Biochemist: Which surface of the target, a bacterial SCP2 domain-containing protein, does this 92-residue minibinder cover?

Target: MADKAKLEKRLDIMVERLADVGPDIAEDWGGTILFKATDLNTGWMMKFAMDGTIESLEERMDEEAATSIMEADSDTLLGIFNGDINPMEARAKGSMRAEKALDPLALIMPACIGPVDL

Starting binder: MSLEELLKKAEERKDSPYAHPLDALFSFTPGNPGSVTAKALYALVIDKANPDMTLEEAIELLRKAYEEVGVPVSEKDIKKAAKVLLIVVRSN

Structure prediction before any mutation:
Amino acid sequence: MADKAKLEKRLDIMVERLADVGPDIAEDWGGTILFKATDLNTGWMMKFAMDGTIESLEERMDEEAATSIMEADSDTLLGIFNGDINPMEARAKGSMRAEKALDPLALIMPACIGPVDL
Amino acid sequence: MSLEELLKKAEERKDSPYAHPLDALFSFTPGNPGSVTAKALYALVIDKANPDMTLEEAIELLRKAYEEVGVPVSEKDIKKAAKVLLIVVRSN
Repeated sequence: MADKAKLEKRLDIMVERLADVGPDIAEDWGGTILFKATDLNTGWMMKFAMDGTIESLEERMDEEAATSIMEADSDTLLGIFNGDINPMEARAKGSMRAEKALDPLALIMPACIGPVDL
Repeated sequence: MSLEELLKKAEERKDSPYAHPLDALFSFTPGNPGSVTAKALYALVIDKANPDMTLEEAIELLRKAYEEVGVPVSEKDIKKAAKVLLIVVRSN
């Protein structure tokens, strides 16, 4: 089980990354990605503004409002974000699930995956 | 290049710093739900992807890769994927 605070910091780094690259890949979308950490029984709603930047990142699990859902335990989420776990393999073996619209994940996740200094 | 050869190349290139982000790109792409097809796309792209590519070169590379595996992707979506490819190779 990863430290909840470490996962929160990693998500904040993703928000900063998307402030830089989001306008190139996510403009005119205006959707929301829900990241669910199953072992923590919580999740985070990452809402995109229409210009492709991030409007908000809130700890909340509103699956109905989410455009896309990415769900795994906290260690798997963190490992995927940091580039230690292959997201294709995690999804194939069921340790990560992607639900609802998948194409926003195809644009956002590759731009955010990689080692970071925490 | 045969599917068998593509899957072998994907395995040989699995430790590339581009592998996980590109596997994410190809795994979630609409019309491309299977891991076999995503690995084939990765194999078709990995040796040609580099930080000096122009957007037009990235678009052409991806267009050819999607055509090779038979995945129907719109020109709009190819352009978005190409921008993501450039972000990946320039950030890693």

Structural biologist: A largely helical, nonpolar patch including the target's M88, A106, L107 and P110, bordered by the loop from G83 to N86. Binder helices 2, 3 and 5 lie against it. All structures and outcomes here are computed, not measured.

Biochemist: What does the first trial, H20Q, do?

Structural biologist: It is predicted to be severely damaging. In binder helix 2, H20 hydrogen-bonds to the target's G83 backbone and rests against I85, N86 and P87. With glutamine, the binder cannot be reliably placed. Glutamine can donate hydrogen bonds too, so histidine's ring shape may matter.

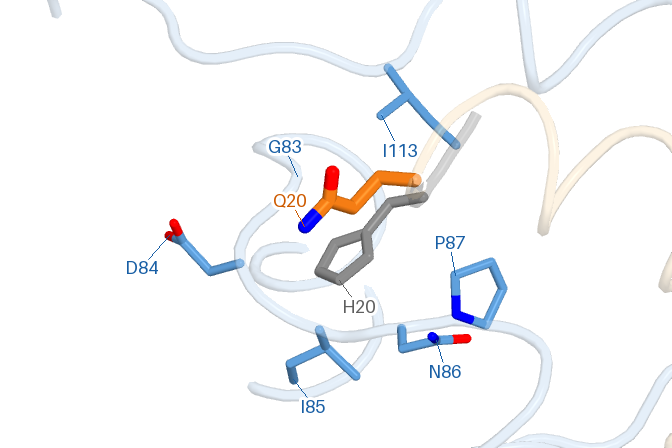
H20Q near target G83 and I85 to P87, with the old side chain gray, the new one orange and target residues blue. In every panel, a dashed line is a polar contact in that particular model; a bond that most other predictions lack is treated as absent in the text.

Biochemist: And L25R, on the same helix?

Structural biologist: The modelled interaction gets far weaker. L25 touches the target's A106 and P110, whereas arginine leaves the binding arrangement uncertain. A long, charged side chain probably suits that nonpolar surface poorly.

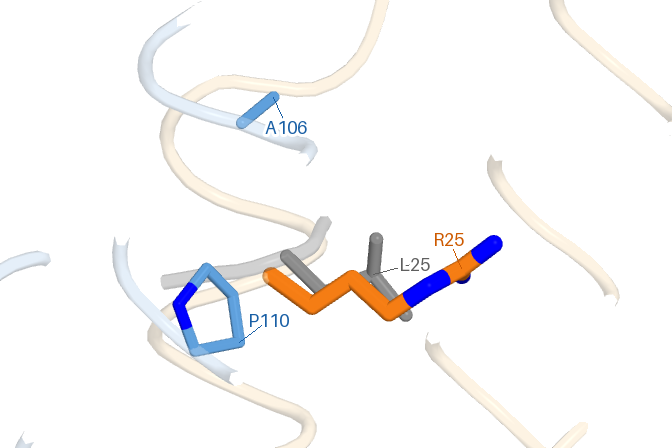
L25R beside target A106 and P110.

Biochemist: How does H20L fare?

Structural biologist: It is predicted to be very damaging. Leucine touches target G83 and N86 but cannot make the hydrogen bond, and loses I85 and P87. Binder P21, L25 and F28 also lose contacts, and binder D77 nears the like-charged target D103, suggesting a wider shift.

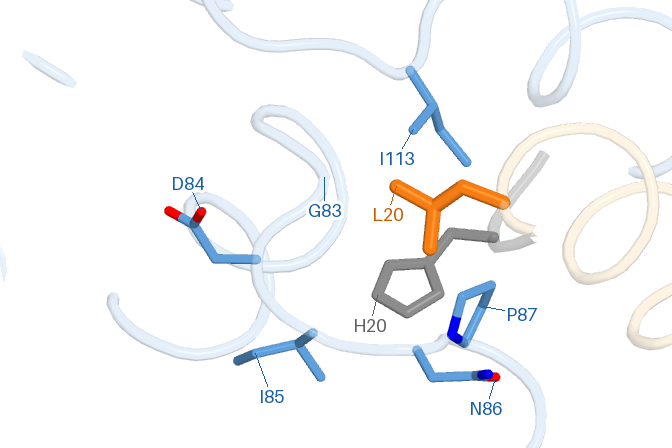
H20L near target G83 and I85 to P87.

Biochemist: What about a different ring, H20F?

Structural biologist: The modelled interaction is much weaker, with no dependable placement. Phenylalanine is larger and cannot donate to the target's G83, so a ring alone seems insufficient.

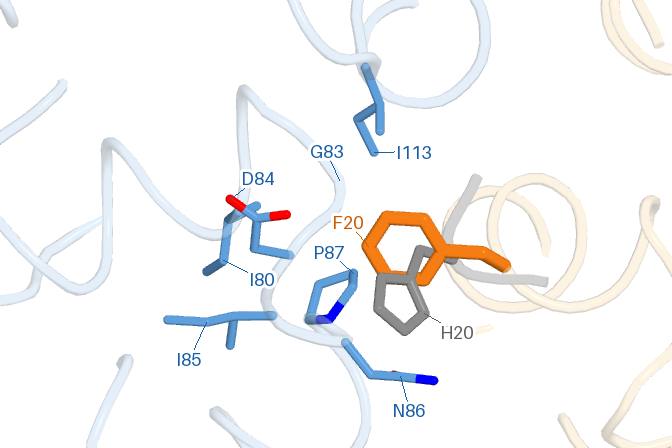
H20F near target I80, G83 and I85 to P87.

Biochemist: What happens with K39R?

Structural biologist: The modelled interaction gets stronger, making this the best design so far. Both side chains reach from binder helix 3 to the target's M88. Arginine's broad tip might cover methionine better, but the contacts show no difference.

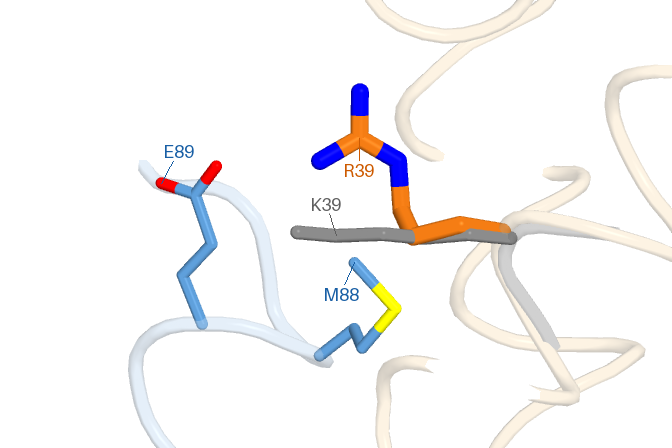
K39R with target M88 and E89.

Biochemist: With R39 carried forward, what does S35E do?

Structural biologist: It is predicted to be tolerated, without a gain, and is not kept. Serine and glutamate at this helix 3 position both touch the target's M88, so the added charge finds no evident partner.

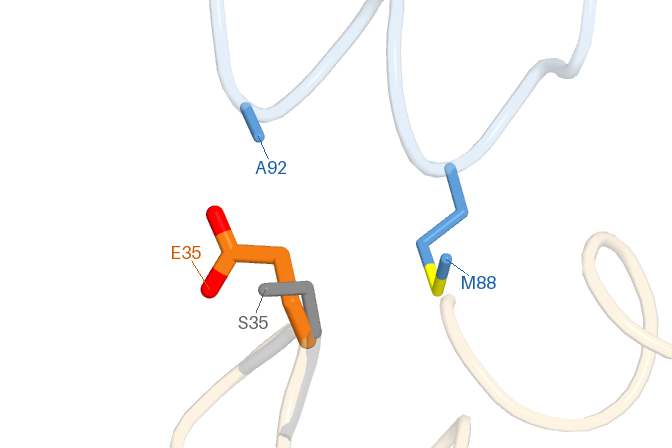
S35E with target M88 and A92.

Biochemist: And H20Q, now that R39 is present?

Structural biologist: Again the modelled interaction gets far weaker. Histidine's bond to target G83 and its neighbouring contacts give way to an uncertain placement, which R39 does not rescue.

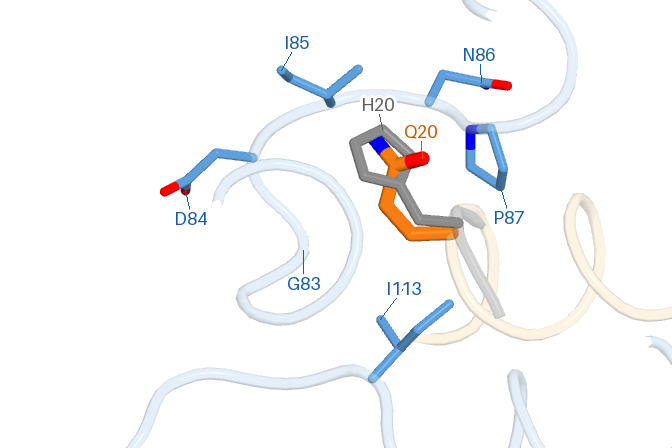
H20Q near target G83 and I85 to P87.

Biochemist: Over on helix 5, how does K80H do?

Structural biologist: The change is predicted to be severely damaging. Lysine and histidine both touch the target's L107, so the contacts don't explain it. Lysine's reach or positive charge may matter.

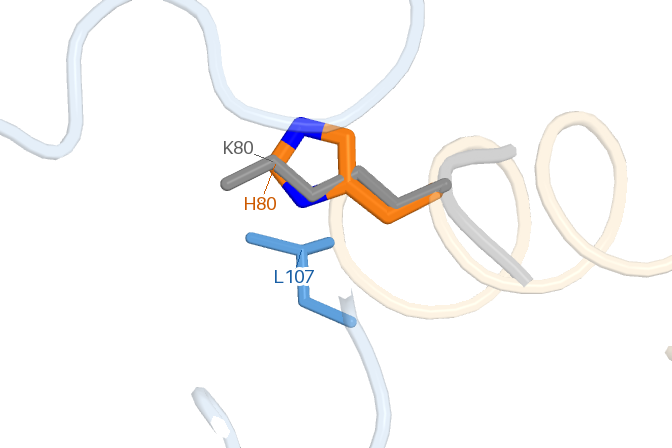
K80H beside target L107.

Biochemist: What about L25V?

Structural biologist: A large weakening of the modelled interaction follows. In the best design so far, L25 touches target P110; with valine, no trustworthy arrangement emerges. Together with the arginine result, this suggests that leucine's shape matters as well as its nonpolar character.

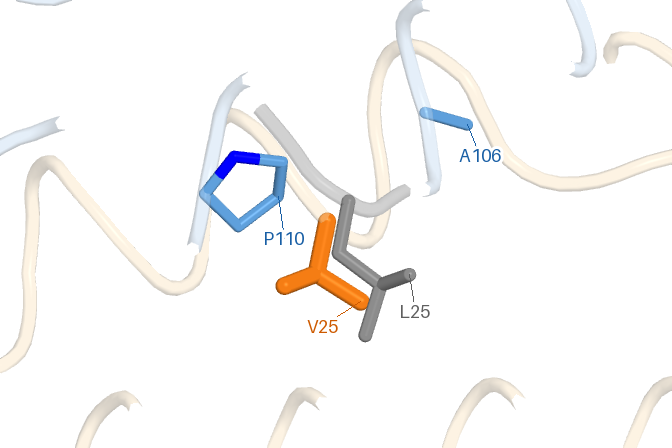
L25V beside target A106 and P110.

Biochemist: What comes of S35E+A38T?

Structural biologist: The pair is predicted to be advantageous and becomes the best design so far. In binder helix 3, A38 only grazes the target's M88, while the larger threonine settles against it. Position 35 keeps its M88 contact, though binder N32 loses a hydrogen bond to target R91. Since S35E alone made no difference, T38 is the likelier contributor, but it is not tried separately.

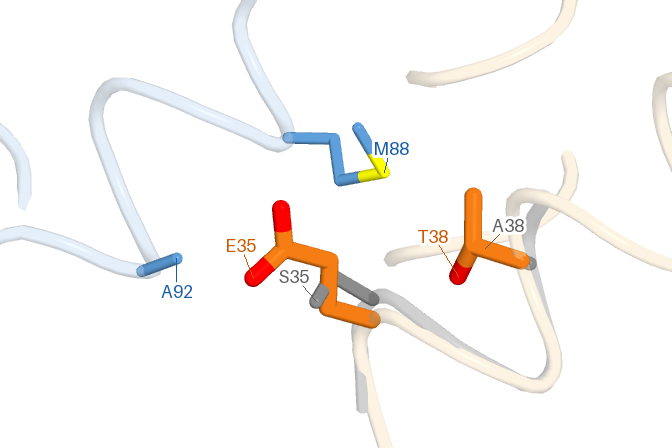
S35E+A38T with target M88 and A92.

Biochemist: Building on that, S27T?

Structural biologist: The modelled interaction strengthens, and T27 joins the best design so far. Like serine, this helix 2 residue touches target M88 and makes a backbone hydrogen bond to R91. Binder L25 gains contact with target A106, and binder E35 with A92, while binder F28 loses R91. The added methyl group may subtly reseat the helix.

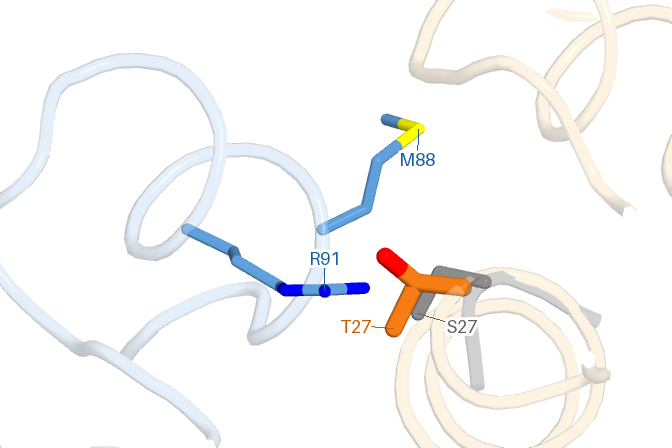
S27T with target M88 and R91.

Biochemist: What if E35S restores the original serine?

Structural biologist: The modelled interaction is essentially unchanged, so E35 stays. Serine keeps target M88 but loses A92, a contact that apparently adds little.

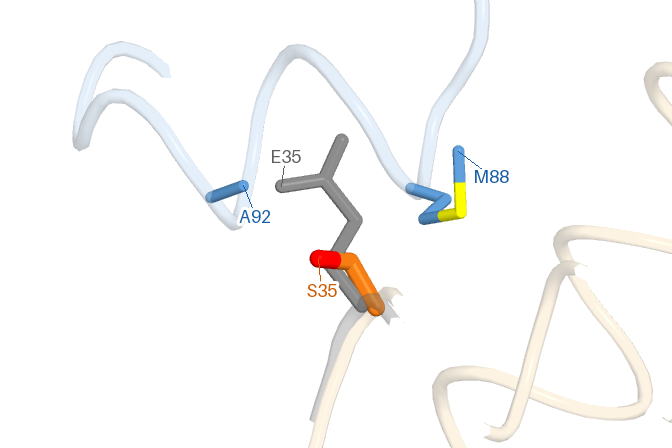
E35S with target M88 and A92.

Biochemist: And E35I+R39L?

Structural biologist: Together they are predicted to be very damaging. Binder E35 and R39 both touch target M88, with E35 also reaching A92; after the change, the binder's position is unresolved. Replacing both charged residues with nonpolar ones may disturb this side of helix 3, but this trial cannot separate their effects.

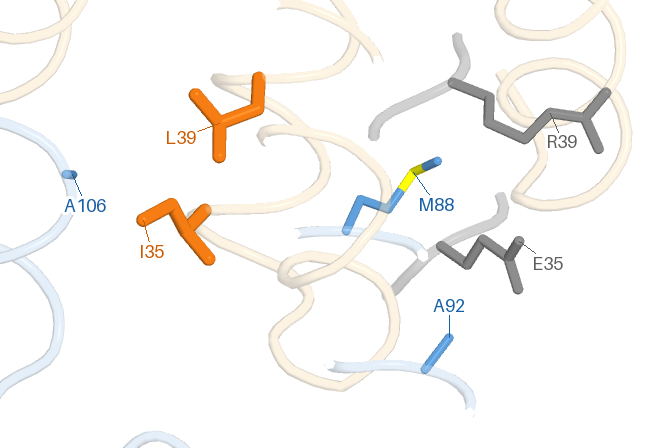
E35I+R39L, laid onto the earlier design's pose, with target M88, A92 and A106.

Biochemist: How about going back with R39K?

Structural biologist: That is predicted to be tolerated, and R39 stays. Lysine still touches target M88. Arginine's earlier advantage does not show here, perhaps because binder T27 and T38 now help cover that methionine.

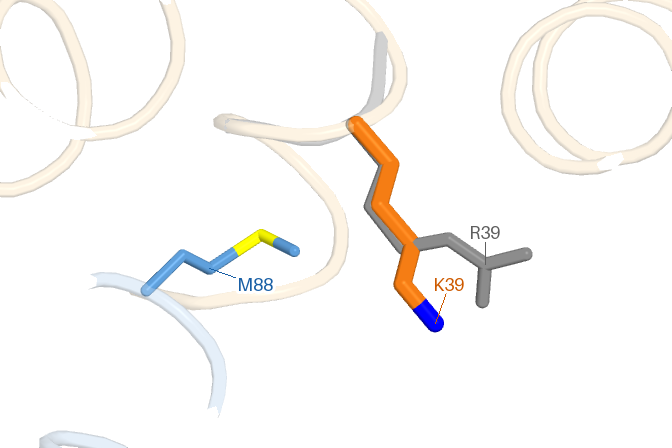
R39K beside target M88.

Biochemist: What does D23L do in helix 2?

Structural biologist: The modelled interaction holds about steady, and the change is not adopted. D23 hydrogen-bonds to target N86 and touches M88; leucine keeps only M88. Either the bond contributes little or nonpolar contact compensates.

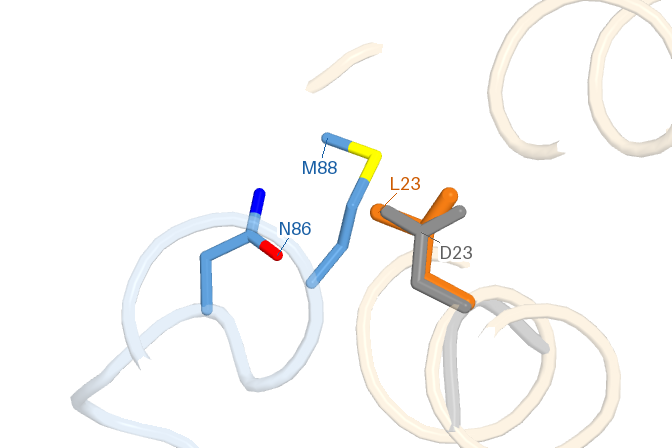
D23L with target N86 and M88.

Biochemist: And P21V?

Structural biologist: The modelled interaction gets much weaker. Valine retains proline's contacts with target P110 and I113, but binder H20 loses target P87, and binder I87 loses A111. Proline's rigid ring may shape this part of helix 2 and position its neighbours.

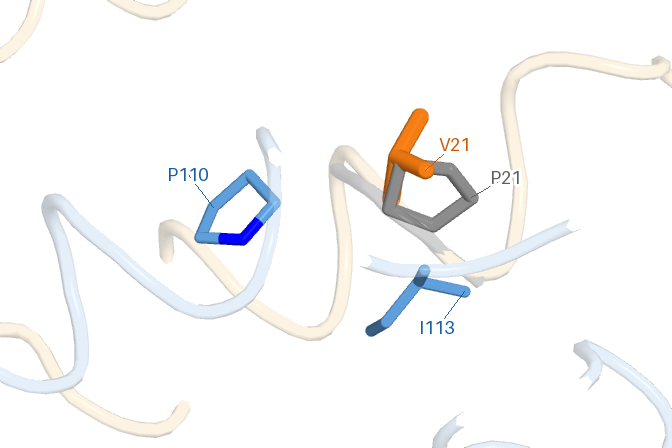
P21V with target P110 and I113.

Biochemist: How does I87F fare?

Structural biologist: It is predicted to be damaging, though less so than P21V. In binder helix 5, I87 touches target V21, I25 and A111. Phenylalanine loses I25, suggesting that a flat ring fits less well than a branched side chain.

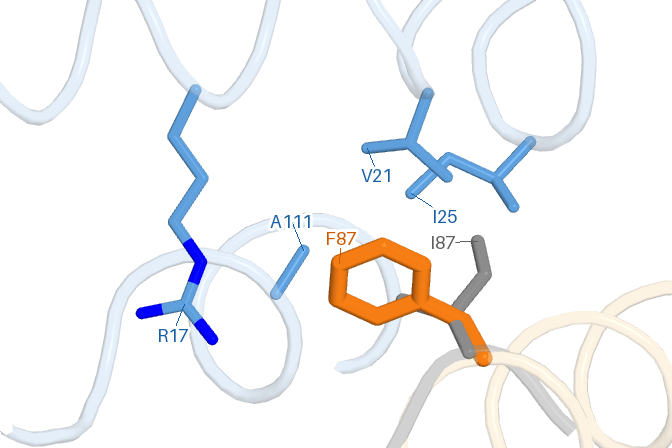
I87F with target R17, V21, I25 and A111.

Biochemist: And E35I by itself?

Structural biologist: It is predicted to be tolerated, with no improvement, so E35 remains. Isoleucine touches target M88 but not A92. The damage predicted for E35I+R39L therefore probably comes from R39L or from the combination.

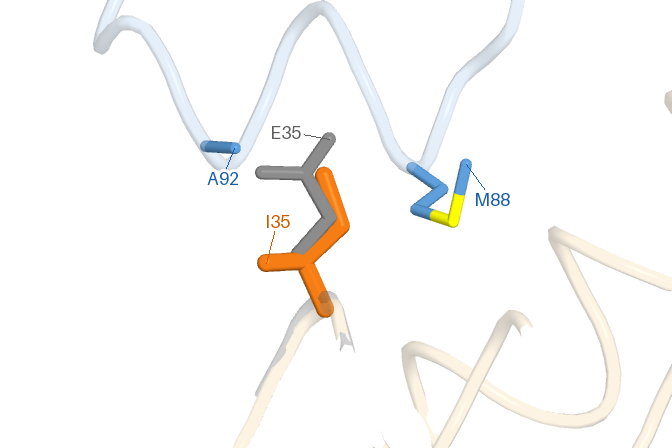
E35I with target M88 and A92.

Biochemist: Which design is best overall?

Structural biologist: The one carrying S27T+S35E+A38T+K39R. Its modelled interaction is far stronger than the starting design's, and its interface is confidently predicted. All the changes border the target's M88.

Final binder: MSLEELLKKAEERKDSPYAHPLDALFTFTPGNPGEVTTRALYALVIDKANPDMTLEEAIELLRKAYEEVGVPVSEKDIKKAAKVLLIVVRSN

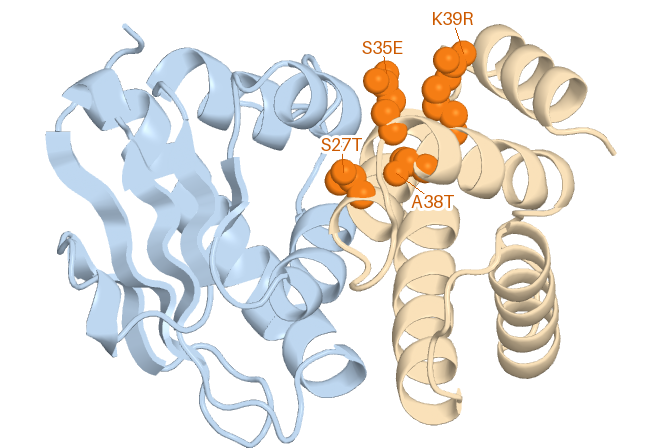
The final complex, with the target pale blue, the binder pale orange and side chains that differ from the start as orange spheres.

Biochemist: So what does this target want from a binder?

Structural biologist: The predictions favor histidine at binder position 20, hydrogen-bonding to the target's G83 backbone, with proline at 21 and leucine at 25 against target P110. On helix 5, they favor lysine at 80 beside target L107 and isoleucine at 87 against target V21, I25 and A111. Binder F28 and V84 also make broad nonpolar contact, though neither is varied.

Around target M88, they favor threonine at binder position 27 and probably 38, and a long, positively charged side chain at 39. Position 35 accepts serine, glutamate or isoleucine, and 23 accepts aspartate or leucine. The predictions argue against replacing binder H20 or P21, putting arginine or valine at 25, placing histidine at 80 or phenylalanine at 87, and making 35 and 39 nonpolar together.